Interviewer: The target is the bacterial ribonuclease VapC: MTRYLCDTNCLIASVCDWHEHHARTHAEVQRRNRAGQQLVLATHSLAEIYAVLTRLPPPRRMRGQDALTLIEGNWSDTPATHLTARETWDALRSAQLRNVRGGQMYDALIATAALKARSSAILTWNHRNFEPFAGDIRIESPP

The starting nanobody, numbered sequentially, is: DVQLVESGGGLVQPGGSLRLSCAASESIFSFNQVAWYRQGPGEQRELVAVIFSRGKIKYADSVKGRFTISRDNAKNMVYLLMSNLRPEDTAVYYCNRQVQEPWGQGTQVTVSS

All structures and binding changes here are computed predictions, not observations.

How would binding shift if the binder took on N32R+F52Y?

Designer: It would probably weaken sharply. In CDR1, N32 packs against target V15 and hydrogen-bonds to D17 and N74, while F52 in CDR2 rests on target T69, L70 and G73. Both replacements are larger and may crowd the interface, but the variant has no reliable pose to show that.

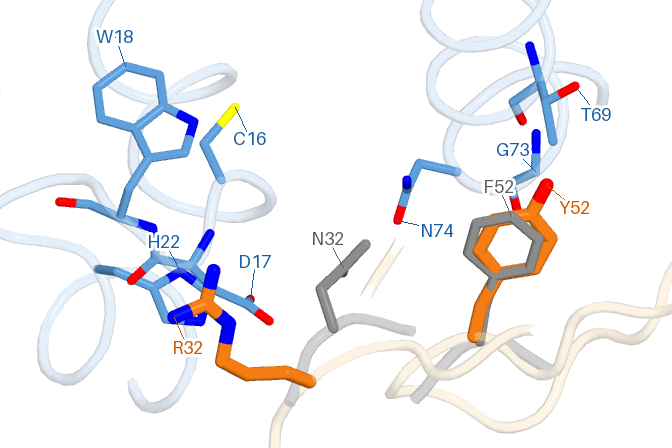
N32R+F52Y laid onto the earlier design's pose, with old side chains gray, new ones orange and target residues, including D17, T69 and N74, blue. In every panel, a dashed line is a polar contact in that particular model; the description keeps to bonds found in a majority of the models.

Interviewer: Does the R97M variant show enhanced affinity over the incumbent?

Designer: No, predicted affinity is greatly diminished. R97 in CDR3 packs against target D17 and forms a salt bridge with it. Methionine cannot pair with that charge, which may be why no convincing complex emerges.

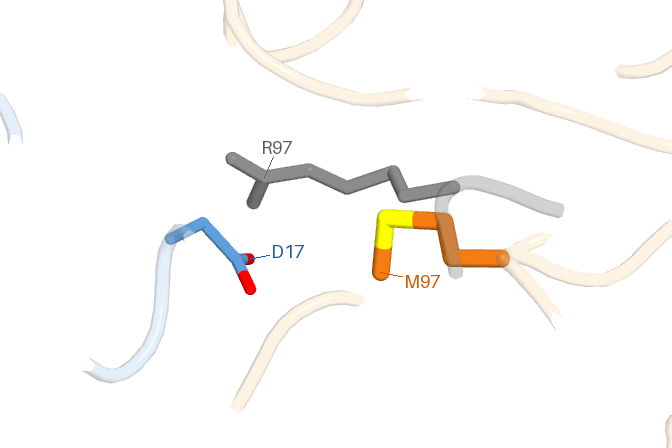
R97M beside target D17.

Interviewer: True or false: F52W+S53A strengthens binding.

Designer: False; predicted binding gets much weaker. Tryptophan keeps target T69 and G73 but loses L70, and alanine lacks the hydroxyl that bonds S53 to target H26. Either loss could be responsible.

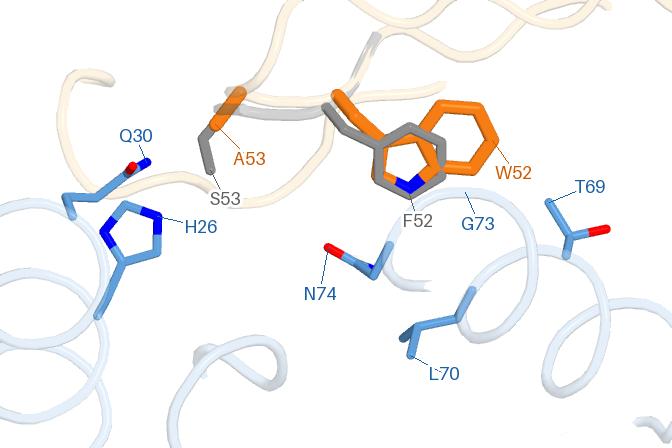
F52W+S53A with target H26, T69, L70 and G73.

Interviewer: What would S30A+R54L+R97P+Q98E do to binding?

Designer: It would likely weaken greatly, with no dependable pose. In the incumbent, S30's backbone bonds to target H22, R54 and R97 pair with target D77 and D17, and Q98 bonds to the backbone of target V15 and D17. Removing both arginines and adding an acid near D17 plausibly spoils the charge match.

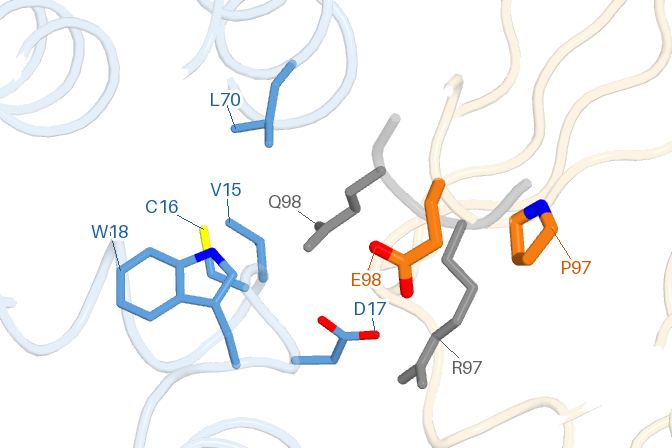
Q98E and R97P with target V15, D17 and W18.

Interviewer: Is affinity enhanced with R54N+V99A?

Designer: Yes, in the prediction, and this becomes the incumbent. N54 gives up arginine's contacts with target N74 and D77 for a hydrogen bond to the backbone of G73. Binder K56 takes over the D77 salt bridge, releasing the backbone of target E72. A99 still packs on target D66, and binder Q100 reaches target R60. Shorter side chains may let the loops settle better, though neither change is isolated.

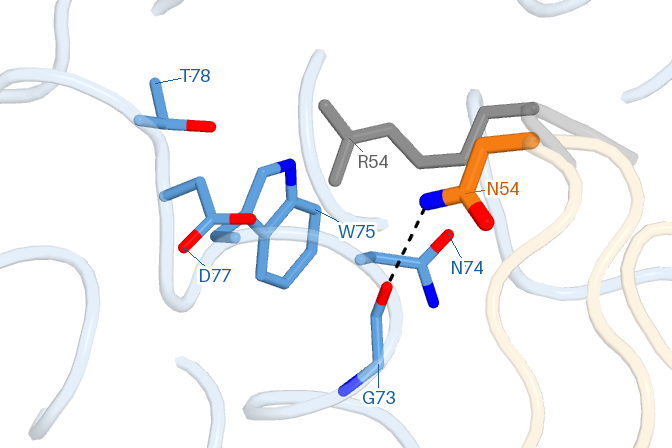
R54N with target G73, N74 and D77.

Interviewer: True or false: F31R+Q33D improves binding.

Designer: False; modelled binding falls steeply. F31 has no steady contact and Q33 only grazes the target, whereas R31 engages target H22 and H26 and D33 bonds to target N74. However, binder N32 loses target V15 and N74, and R97 stops packing on D17. The new contacts may come at their neighbours' expense.

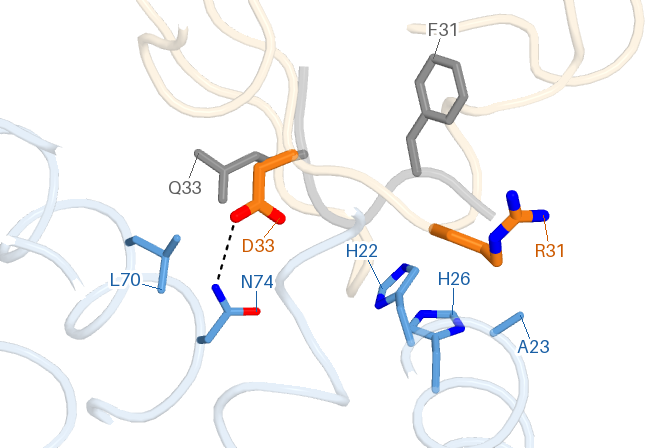
F31R+Q33D with target H22, H26 and N74.

Interviewer: How would binding respond to Q33D+R97M?

Designer: It would probably drop a long way, and the binder cannot be placed with confidence. Q33 has only glancing contact with target L70 and N74 to lose, but R97's salt bridge to target D17 goes, and an added acid might compound that.

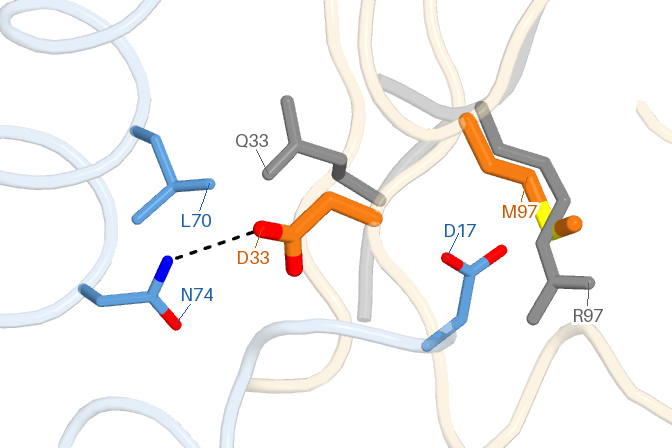
Q33D+R97M with target D17, L70 and N74.

Interviewer: Does N32L+K56R raise affinity?

Designer: No, computed affinity is far lower. Leucine cannot make N32's side-chain bond to target N74; it also leaves V15 and merely brushes H22. R56 keeps the bond to target S76 and reaches the backbone of E72, but loses the D77 salt bridge. Both positions give up polar contacts, and either could matter.

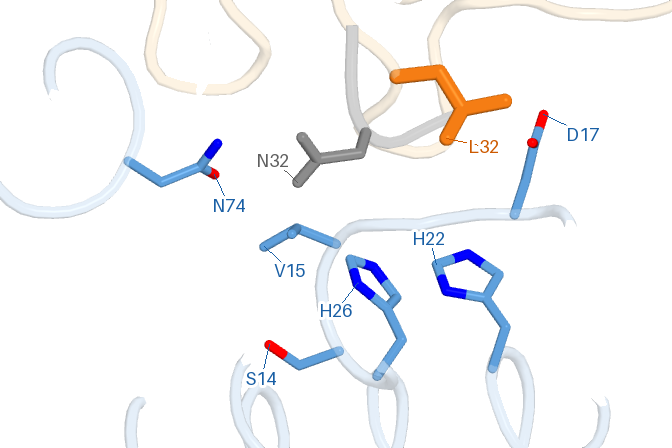
N32L with target V15, H22 and N74.

Interviewer: True or false: Q98K tightens binding.

Designer: False; binding is expected to weaken. Glutamine's hydrogen bonds to the backbone of target V15 and D17 give way to simple packing on D17, with no salt bridge. A new bond from framework Y37 to target D66 apparently does not compensate.

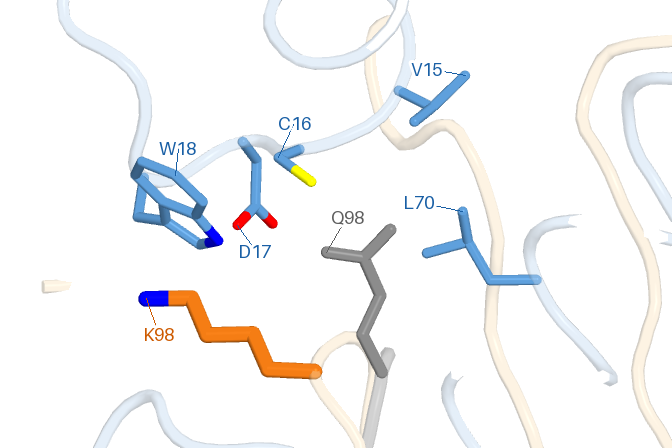
Q98K with target V15 and D17.

Interviewer: Where would S30D+Q33F+S53R+Q98S take binding?

Designer: Probably far lower. In the incumbent, S30 and S53 skim target H26, Q33 skims L70 and N74, and Q98 bonds to the backbone of V15 and D17. Serine may be too short for that role, but without a trustworthy pose the cause stays open.

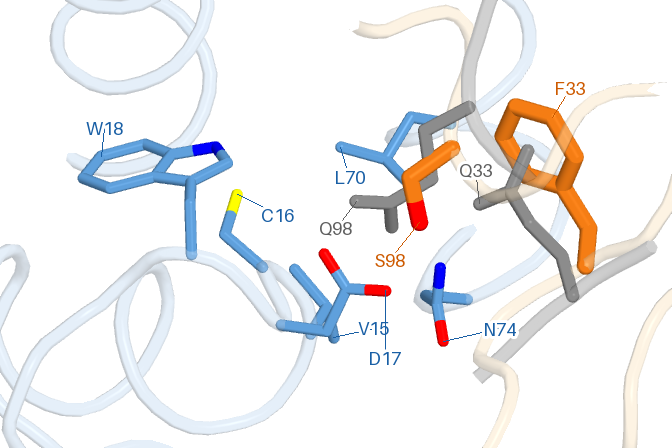
Q98S and Q33F with target V15, D17, L70 and N74.

Interviewer: Does the N32T variant have higher affinity?

Designer: No, predicted affinity is comparable, so the incumbent stays. Threonine keeps the packing on target V15 and hydrogen-bonds to D17 instead of N74. A small polar residue seems able to find either partner.

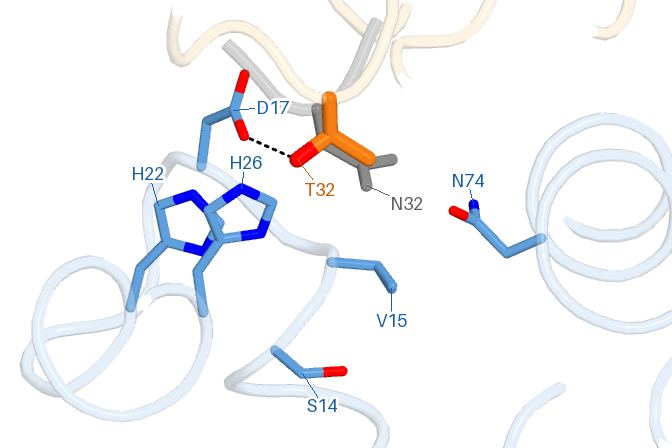
N32T with target V15, D17 and N74.

Interviewer: True or false: Q33D+N54R+Q98L+A99L strengthens binding.

Designer: False; predicted binding is much weaker, with no credible pose. The changes remove N54's and Q98's side-chain amides, which bond to the target backbone, add an acid near target N74 and enlarge the residue against target D66. Their effects cannot be separated.

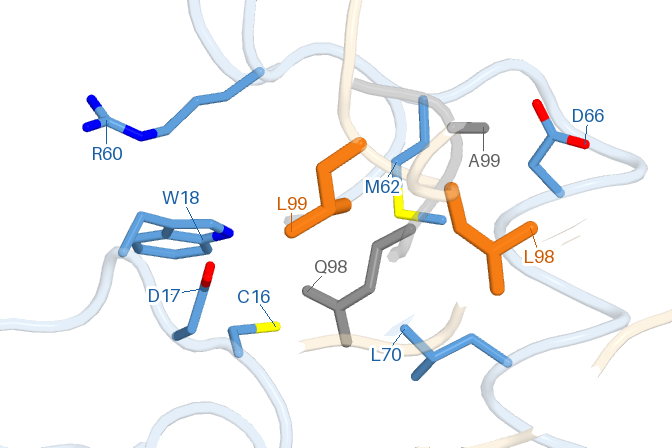
Q98L and A99L with target D17, D66 and L70.

Interviewer: How would binding shift with just Q33D+N54R?

Designer: It would likely weaken greatly. R54 loses the bond to target G73 without recovering its earlier salt bridge to D77, and D33 makes only fleeting contacts. Binder F52 also slips from target T69 toward N74, suggesting that CDR2 sits less well.

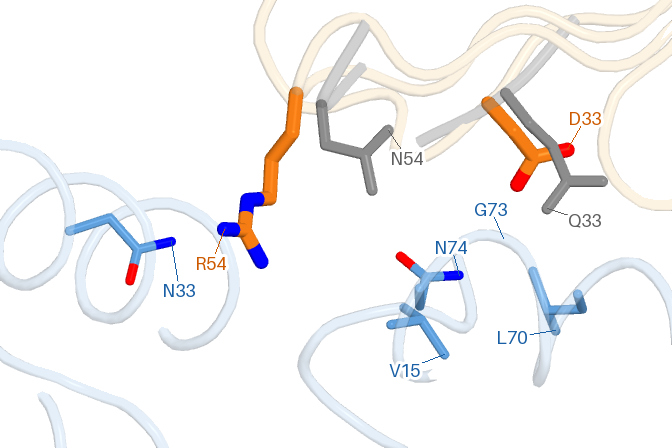
N54R+Q33D with target N33, G73 and N74.

Interviewer: Is affinity any greater with S30Y?

Designer: No, it is modelled as about equal, and the incumbent stands. S30 lightly touches target H22 and H26, while Y30 bonds to H22 through its backbone. That bond needs no particular side chain, so the ring appears to add little.

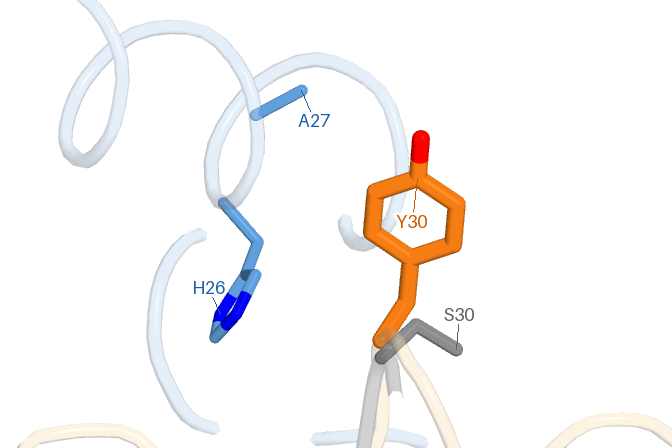
S30Y with target H26 and A27.

Interviewer: True or false: F31R+Q33D+S53I+Q98M improves binding.

Designer: True, predicted binding improves, making this the incumbent. R31 lies along target H22, A23 and H26, with a backbone bond to H22. D33 bonds to target N74, while binder N32 moves from V15 and N74 to D17. M98 trades glutamine's backbone partners for packing on target T69 and L70, a surface suited to a flexible, nonpolar chain. I53, like serine, scarcely meets the target.

F31R+Q33D alone fares badly on the same incumbent, so adding S53I+Q98M makes the difference. The contacts point toward methionine, but no variant isolates it.

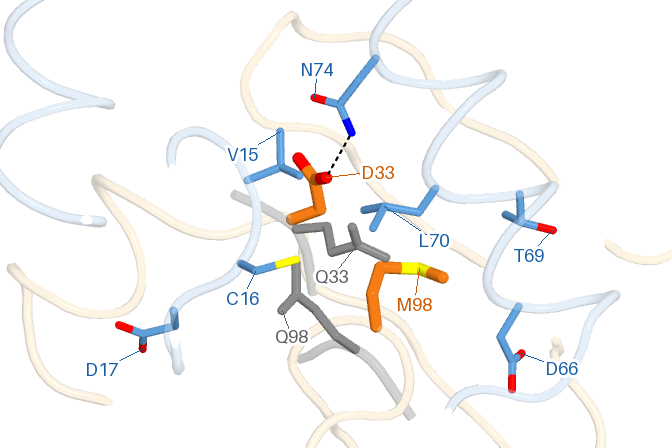
Q98M and Q33D with target T69, L70 and N74.

Interviewer: What happens to binding with R31L+N54W+K56R+R97N?

Designer: It would probably fall sharply, and no clear pose remains. The changes disturb R31's packing on target H22, A23 and H26, N54's bond to G73, and the salt bridges from K56 to D77 and R97 to D17. No single one can be blamed.

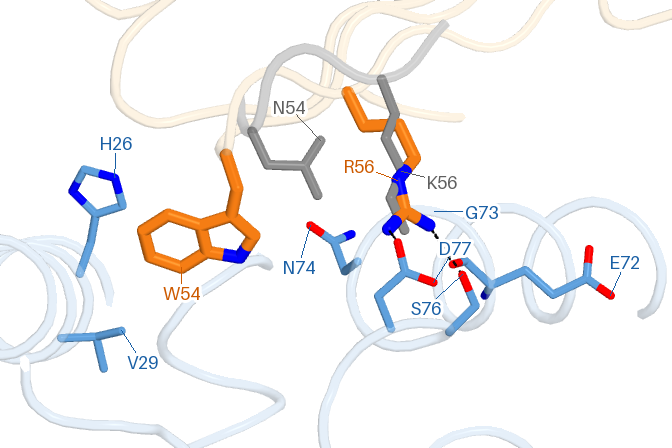
K56R and N54W with target G73, S76 and D77.

Interviewer: Does K56S enhance affinity?

Designer: No, expected affinity is greatly diminished. Lysine bonds to target S76 and pairs with D77, whereas short, uncharged serine only grazes G73. As a lone change, this is good evidence that lysine's reach and charge matter.

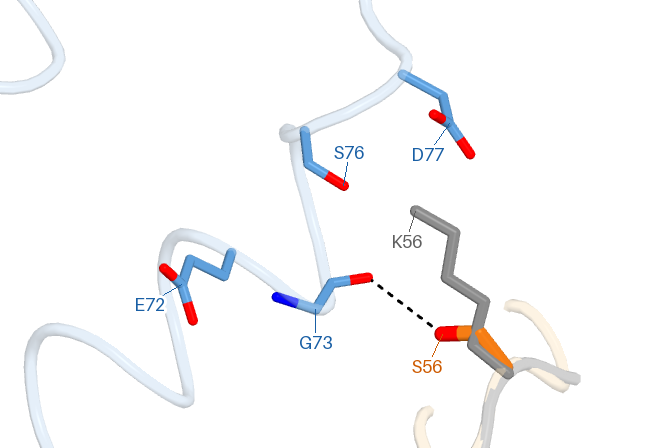
K56S with target G73, S76 and D77.

Interviewer: True or false: R97M strengthens binding in the present incumbent.

Designer: True, computed binding improves, and the change is kept. M97 loses the salt bridge but still packs on target D17. Binder N32 gains a bond to target H22, M98 reaches D66 and Q100 bonds to the backbone of V15, although S30 loses its backbone bond to H26. Both earlier variants containing R97M fare badly. Perhaps the salt bridge becomes dispensable once N32 holds D17 and R31 and M98 add packing.

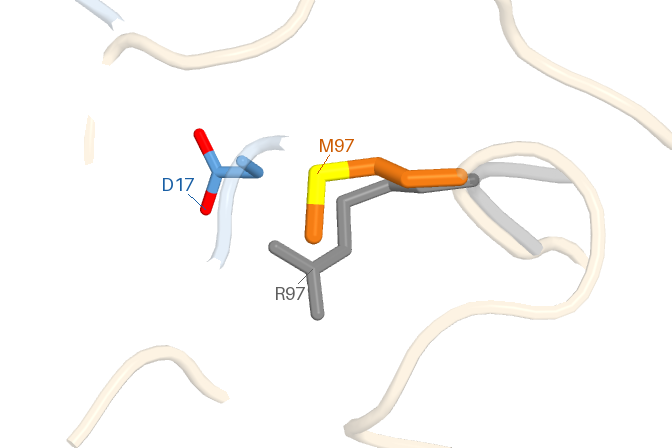
R97M beside target D17.

Interviewer: Which design comes out best overall?

Designer: This one, carrying F31R+Q33D+S53I+R54N+R97M+Q98M+V99A. It has a confidently modelled interface and is predicted to bind far better than the start: DVQLVESGGGLVQPGGSLRLSCAASESIFSRNDVAWYRQGPGEQRELVAVIFINGKIKYADSVKGRFTISRDNAKNMVYLLMSNLRPEDTAVYYCNMMAQEPWGQGTQVTVSS

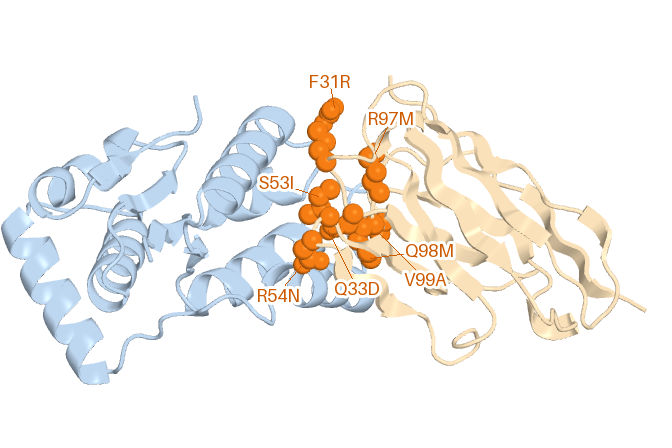
The final complex, with the target pale blue, the binder pale orange and side chains that differ from the start as orange spheres.

Interviewer: What does this target want from a binder?

Designer: In CDR1, the predictions favor a long R31 along target H22, A23 and H26, a small polar residue at 32 for D17, and D33 bonded to N74, though R31 and D33 pay off only alongside I53 and M98. In CDR2, they favor F52 against target T69 and G73, a compact N54 for the G73 backbone, and especially K56 reaching S76 and D77.

In CDR3, they favor nonpolar packing: M97 on target D17, M98 across D66, T69 and L70, and a small A99 on D66. Binder Q100 holds the target's V15 to W18 stretch and E101 meets P59, while framework Y37 and R45 contact target D66 and R63.

They argue against shortening K56, placing lysine at 98, or removing R97's charge before the surrounding contacts are in place. Bulkier residues at 32 and 52 also look risky, although they appear only in combination with other changes.